Mutating a minibinder against a DUF4440 protein

The target is a DUF4440 domain-containing protein from Alphaproteobacteria.

Target sequence: MTKTLTPRQIVDQAYEALLKNGDVDGFLAHFDENSVLVEAPSLPYGGTFKGRDTIKAAIGGVFQYYSALTLTTEAITEGDGWVIAYGTFSATTARTGKTVTMPLAEVWKFNGDKVALLHPVYSDTKAVIDALA

Starting binder: SAKEYVFRFAKDAVKEVAKELGIEVKETKSGNPKITKEENDEKFEELVARLQAKVIEALDAGDPDFFVLYEPIDN

Predicted starting complex, target first:
């Protein structure tokens, strides 16, 4: 039937590449020059980042704040070119050694088999800010 | 008791610092360093401290290309 990966399959492969295998380029395999990453603007790594190379640098900027970071998925829903992965963000901060855990949704929007948007939505950005202080 | 940790990203730096400290390094199938932390392991703590210092230095310099994460493996 399909010879092209669905949005859901692309998200599953991206998470395996980055979170299991430590492969940032594999995570970005379906990102292009039109892709946008939105990180919560109140965070020190917050902002809007456009284009695969800029997004790669932004991901590095996120990871530099932490010594440990996991995202486990509990549910993934898809439809109309969207994929929403709801799960648990857990991290240990690099400077202060504090641990923060909270629900997090990652919102993906697709244009065909390319990522148009990736938007991590934290349940509690204040808790992240306080852990990073 | 001993725990095994996987280090992701910055693989060469992890191996280099571990070698400087005399720490044995194994690898996952994907080539990620695996290091055993013994109880009260001062060498492991020094490894982490040196790696985090390098990461913070890169962060402060505006260089996003150096980062490392580590976490225990479920057995």
């Amino acid at each position: 039937m399909t010879k092209t990966l669905t949005p859901r399959q692309i998200v599953d492969q991206a998470y395996e590449a980055l979170l299991k295998n430590g492969d940032v380029d594999g995570f970005l395999a379906h990102f292009d020059e039109n892709s946008v990453l939105v990180e919560a603007p109140s965070l020190p790594y917050g902002g809007t980042f456009k284009g695969r190379d800029t997004i790669k640098a932004a991901i590095g900027g996120v990871f530099q704040y932490y010594s440990a970071l996991t995202l486990t998925t509990e549910a993934i829903t898809e439809g109309d070119g969207w994929v929403i992965a709801y799960g648990t963000f857990s991290a240990t901060t690099a400077r202060t050694g504090k641990t923060v855990t909270m629900p997090l949704a990652e919102v993906w929007k697709f244009n065909g088999d390319k990522v148009a948007l990736l938007h991590p939505v934290y349940s509690d950005t204040k808790a992240v800010i306080d852990a990073l202080a | 008791s001993a725990k095994e940790y996987v280090f992701r990203f910055a693989k060469d730096a992890v191996k280099e610092v571990a070698k400087e400290l005399g720490i044995e390094v194994k690898e996952t199938k994907s080539g990620n360093p695996k290091i055993t932390k013994e109880e009260n392991d001062e060498k492991f703590e020094e490894l982490v401290a040196r790696l985090q210092a390098k990461v913070i230095e890169a962060l402060d310099a505006g260089d996003p290309d150096f980062f490392v994460l580590y976490e225990p493996i479920d057995n």

Every structure here is a computed model, and every verdict on binding is a prediction rather than a measurement.

Round 1. Does L69W make the binder stickier? Result: no, it is predicted to be far less sticky. Leu69, on the binder's fourth strand, nestles against the target's Phe63 and its stretch from Tyr66 to Leu69. With tryptophan there is no reliable model of the complex, perhaps because the double ring is too bulky.

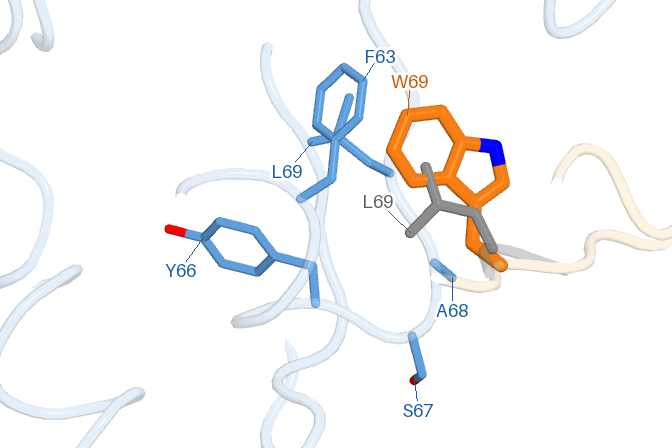
L69W beside target Phe63 and Tyr66 to Leu69, with the old side chain gray, the new one orange and target residues blue. Throughout, dashed lines are the polar contacts of just the one model drawn; a bond that most other predictions lack is treated as absent in the text.

Round 2. Is binding tighter, looser or the same with V55A? Result: looser, in the prediction. Val55, on the binder's second helix, rests against target Gln64, which the shorter alanine hardly reaches. Binder Phe9 and Phe67 also lose touch with target Val24.

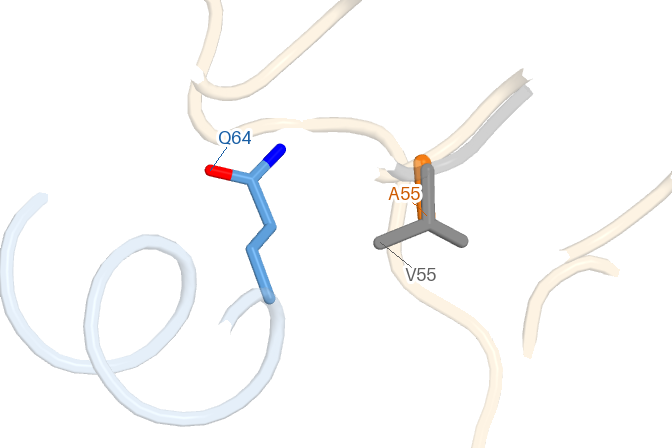
V55A near target Gln64.

Round 3. Does the binder bind better with S30M? Result: no, it is predicted to bind worse. The binder's loop residue Ser30 hydrogen-bonds to target Asn21. Methionine still touches Asn21 but has no hydroxyl to make that bond, a likely part of the cost.

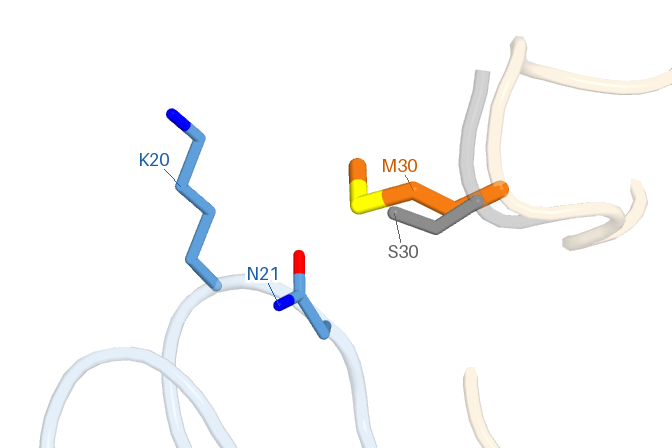
S30M near target Lys20 and Asn21.

Round 4. Does Y70V make the binder stickier? Result: yes, the model has it stickier. On the fourth strand, valine gives up tyrosine's side-chain contact with target Ser67 but keeps their backbone hydrogen bond. Next door, binder Glu71 now reaches target Ala68 and Thr70, so the smaller, strand-friendly residue may let this segment settle closer. Y70V enters the working design, the best so far and the base for further mutations.

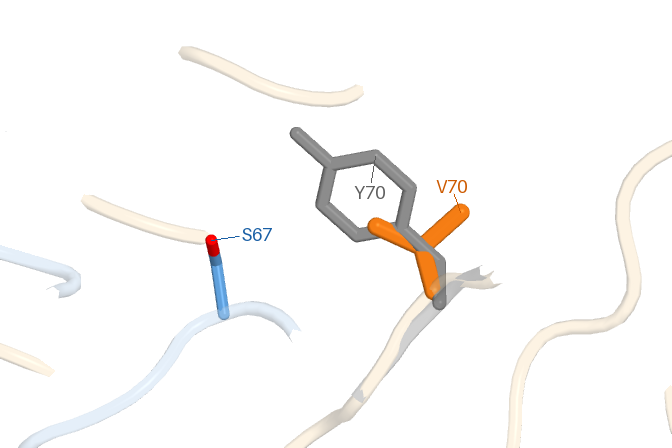
Y70V beside target Ser67.

Round 5. What is the verdict on L59M/F67E? Result: much looser predicted binding, with no dependable docked structure. Binder Leu59, on the second helix, leans on target Gln64 and Tyr65, while the loop residue Phe67 covers target Val24, Gly60, Phe63 and Gln64. A charge on that largely oily patch is a plausible problem, though the two mutations cannot be separated.

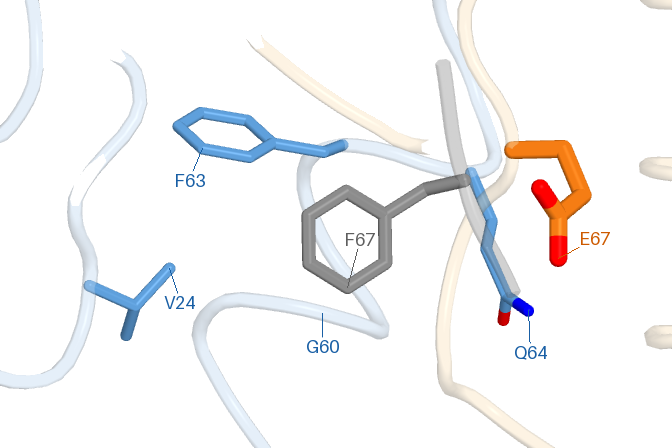
F67E, overlaid on the earlier design's pose, with target Val24, Gly60, Phe63 and Gln64.

Round 6. Does the binder bind better with R8E/F67L? Result: no, far worse by prediction, and its placement becomes uncertain. Arg8, on the binder's first strand, donates hydrogen bonds to the backbone of target Leu19 and Leu69, which glutamate cannot do. Leucine at 67 stays hydrophobic but lacks the broad ring. Either change could matter.

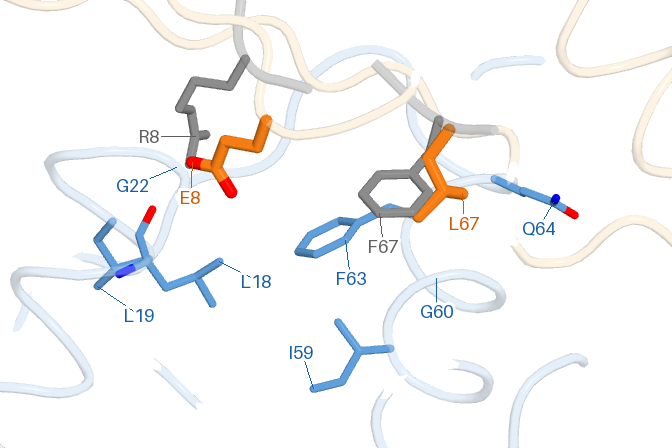
R8E/F67L with target Leu18, Leu19, Gly22, Gly60, Phe63 and Gln64.

Round 7. Does F66H/V70I make the binder stickier? Result: no, it is expected to be far less sticky, and no convincing complex emerges. The binder's loop residue Phe66 bonds to target Gln64, and Val70 to target Ser67, both through the binder's backbone. Histidine and isoleucine could in principle do the same, so these contacts do not explain the loss.

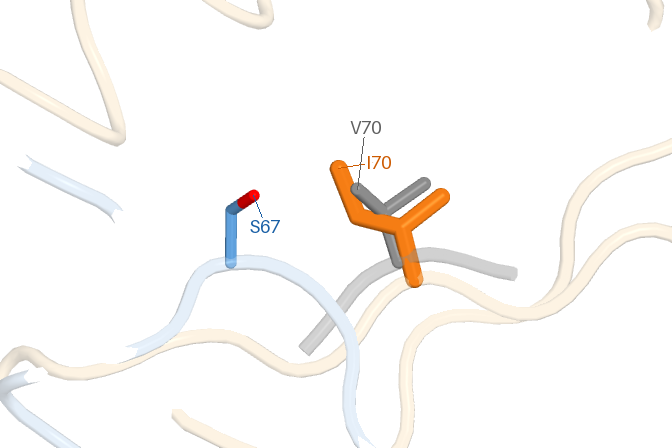
V70I, overlaid on the earlier design's pose, beside target Ser67.

Round 8. Tighter, looser or the same with E71Y? Result: much looser, as modelled. Glu71, on the binder's fourth strand, touches target Ala68 and Thr70 and hydrogen-bonds to the backbone of target Leu69. Tyrosine keeps that bond but shifts its contact from Ala68 to Leu69, while binder Arg8 trades its bond to Leu69 for one to target Lys20. The ring may displace the arginine, though these small shifts hardly account for so large a drop.

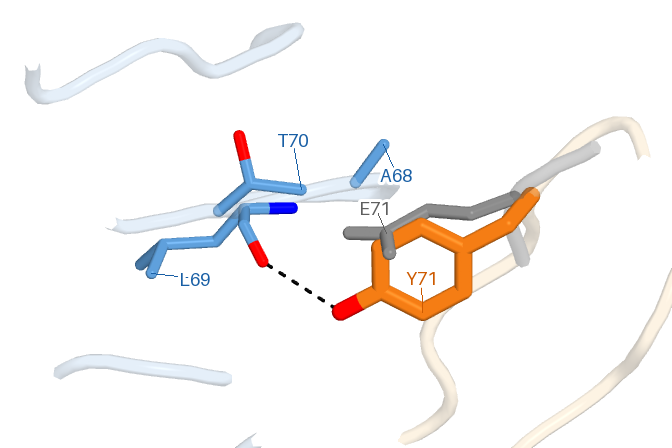
E71Y beside target Ala68, Leu69 and Thr70.

Round 9. Does the binder bind better with F9M? Result: no, the prediction is far worse, with no trustworthy binding position. Phe9 reaches from a binder loop into a patch formed by target Leu18, Gly22, Val24 and Phe63. Methionine is also hydrophobic, but probably too slim and flexible to replace the ring.

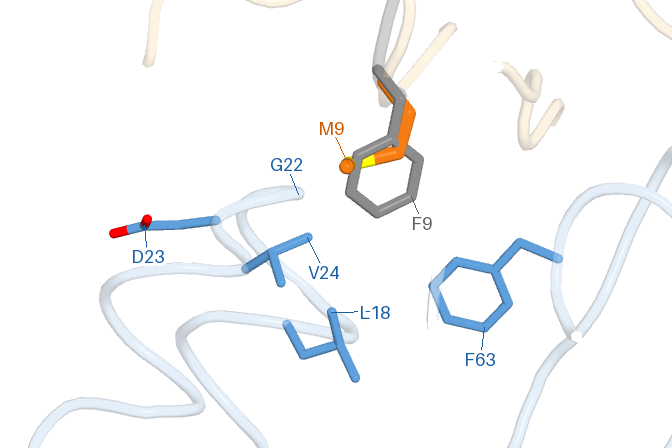
F9M, overlaid on the earlier design's pose, with target Leu18, Gly22, Val24 and Phe63.

Round 10. Does R8W make the binder stickier? Result: no, it is computed to be less sticky. Tryptophan lies against target Asn21 and Gly22 and makes none of arginine's hydrogen bonds to the target backbone. Binder Phe9 also slips off target Leu18, and binder Phe67 off target Val24.

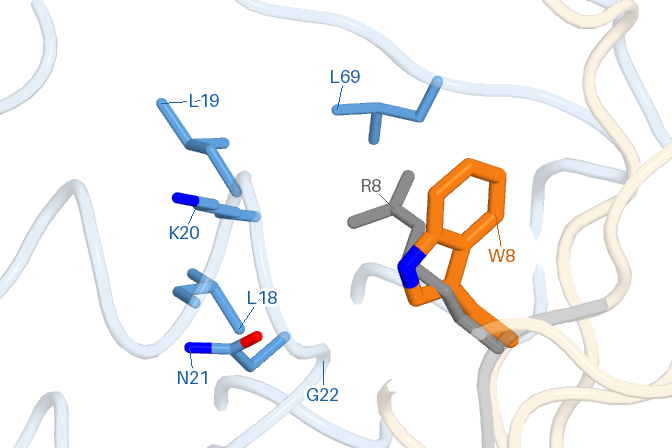
R8W with target Leu18 to Gly22 and Leu69.

Round 11. What is the verdict on Q52N/V70Q? Result: far looser predicted binding, and the model cannot place the binder with confidence. Gln52, on the binder's second helix, touches target Ser67, the backbone partner of binder Val70. Asparagine has a shorter reach and glutamine favors strands less than valine, but neither can be singled out.

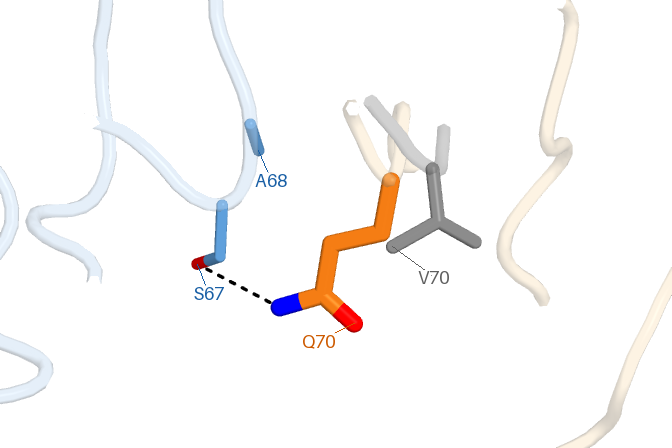
V70Q near target Ser67 and Ala68.

Round 12. Does the binder bind better with R8G? Result: no, it is predicted to bind far worse, and no reliable complex forms. Glycine removes the side chain that bonds to target Leu19 and Leu69, and its flexibility may also loosen the binder's first strand.

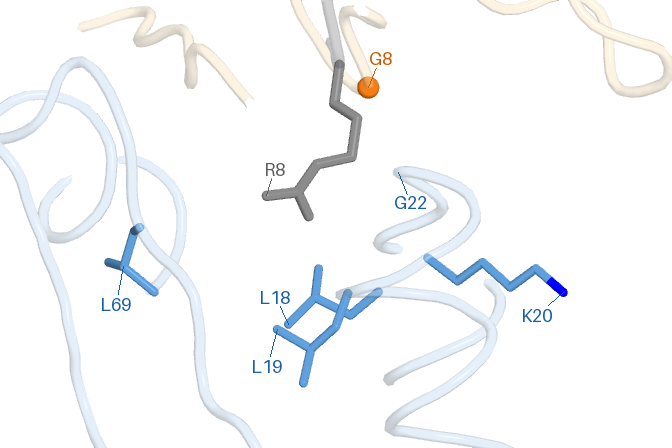
R8G, overlaid on the earlier design's pose, with target Leu19, Gly22 and Leu69.

Round 13. Does F66I make the binder stickier? Result: no, the model makes it far less sticky and leaves the docking unresolved. Binder Phe66 meets target Gln64 through its backbone, so the contacts offer no direct explanation. The ring may help shape the loop that presents Phe67, which would also fit round 7.

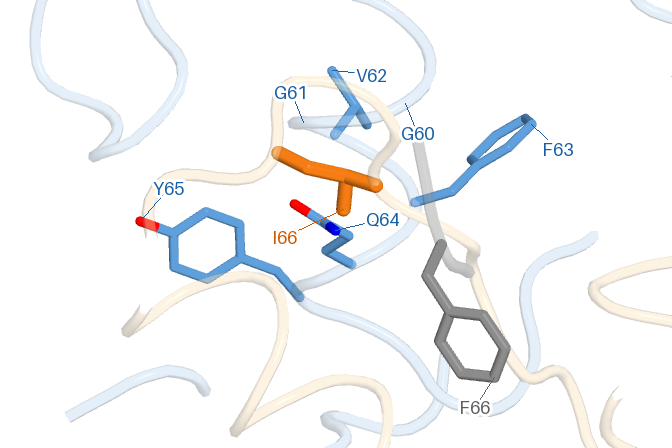
F66I, overlaid on the earlier design's pose, with target Gly60 to Tyr65.

Round 14. Tighter, looser or the same with V55Q? Result: tighter, by prediction. Glutamine keeps valine's contact with target Gln64 and adds hydrogen bonds to the backbone of target Phe63, Gln64 and Tyr66, at the end of a helix. These apparently outweigh the contacts lost elsewhere, including binder Gln52's with target Ser67. Together with alanine's result, this suggests that the site rewards reach and a polar tip. V55Q joins the working design.

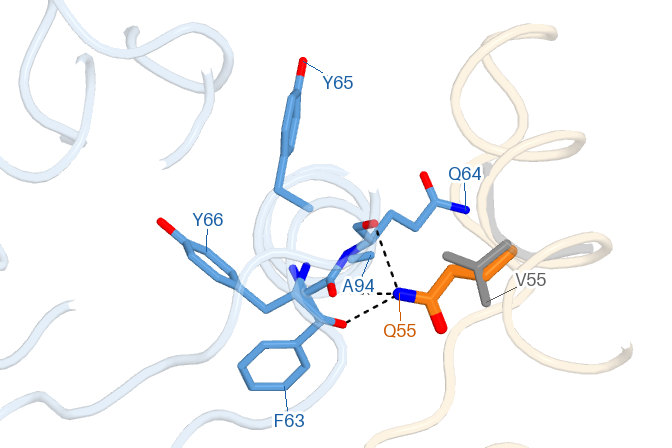
V55Q with target Phe63 to Tyr66 and Ala94.

Round 15. Does the binder bind better with R8W/V70I? Result: no, predicted binding is worse. Isoleucine preserves the backbone bond to target Ser67. Tryptophan spreads over target Lys20, Asn21 and Gly22 but again forms no hydrogen bond, and binder Phe67 again loses target Val24. This echoes R8W alone, leaving isoleucine's effect unclear.

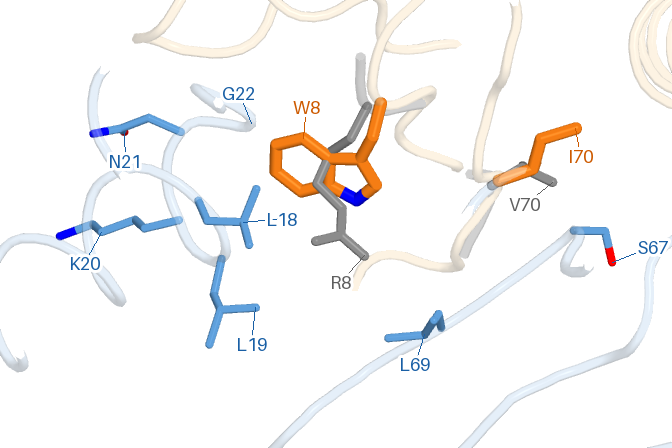
R8W/V70I with target Leu18 to Gly22, Ser67 and Leu69.

Round 16. Does R8Y/L69Q make the binder stickier? Result: yes, it is predicted to be stickier. Tyr8 gives up arginine's bonds and covers target Lys20, Asn21 and Gly22, as tryptophan did, but also hydrogen-bonds to the Lys20 backbone. Binder Gln69 touches target Phe63 and Ala68 and, unlike leucine, bonds to the backbone of target Tyr66 and Leu69. The pair comes out ahead even though binder Val70 loses its bond to target Ser67. The credit cannot be divided, and both mutations enter the working design.

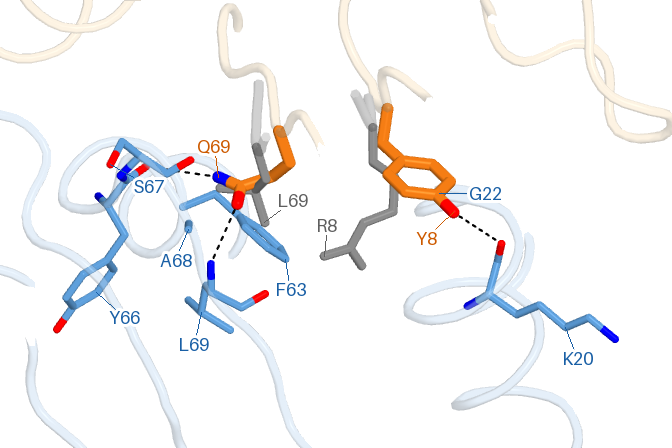
R8Y/L69Q with target Lys20, Gly22, Phe63 and Tyr66 to Leu69.

Round 17. What is the verdict on D60N/P64L? Result: much looser in the model, with no credible docked arrangement. Asp60, on the binder's second helix, forms a salt bridge with target Arg95, and the loop residue Pro64 sits against target Ala57. Asparagine removes the charge and leucine the proline's rigidity, so either could be responsible.

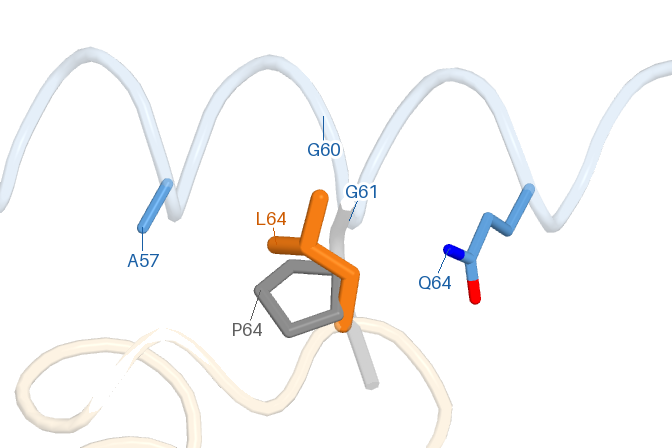
P64L near target Ala57, Gly60, Gly61 and Gln64.

The best design carries R8Y/V55Q/L69Q/Y70V. It has a confidently modelled interface and is predicted to bind far better than the starting binder.

Final binder: SAKEYVFYFAKDAVKEVAKELGIEVKETKSGNPKITKEENDEKFEELVARLQAKQIEALDAGDPDFFVQVEPIDN

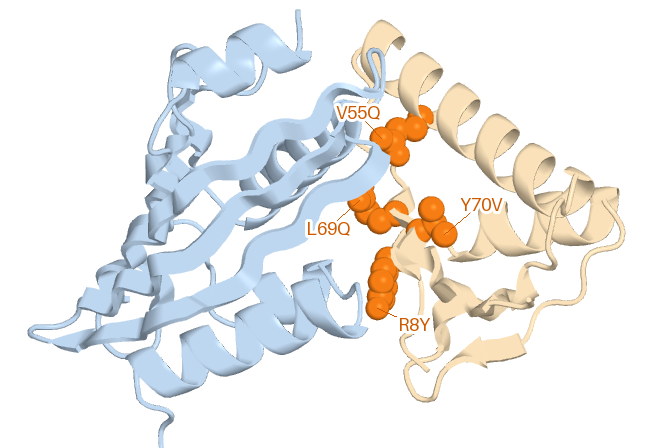
The final complex, with the target pale blue, the binder pale orange and side chains that differ from the start as orange spheres.

So what does this target want? The predictions favor an aromatic center, with binder Phe9 and Phe67 covering the patch around target Val24 and Phe63, and Phe66 retained beside them. Around it, they favor side chains that hydrogen-bond to exposed target backbone: glutamine at binder position 55 and, as a pair, tyrosine at 8 and glutamine at 69. Valine is preferred to tyrosine at 70. The predictions also favor keeping binder Ser30 for target Asn21, and Glu71. Binder Leu59, Asp60 and Pro64 supply a hydrophobic contact, a salt bridge and a rigid loop residue, though they, like Phe67, are only ever changed in pairs.

The models argue against tryptophan at binder positions 8 and 69, glycine at 8, methionine at 9 or 30, alanine at 55, isoleucine at 66 and tyrosine at 71.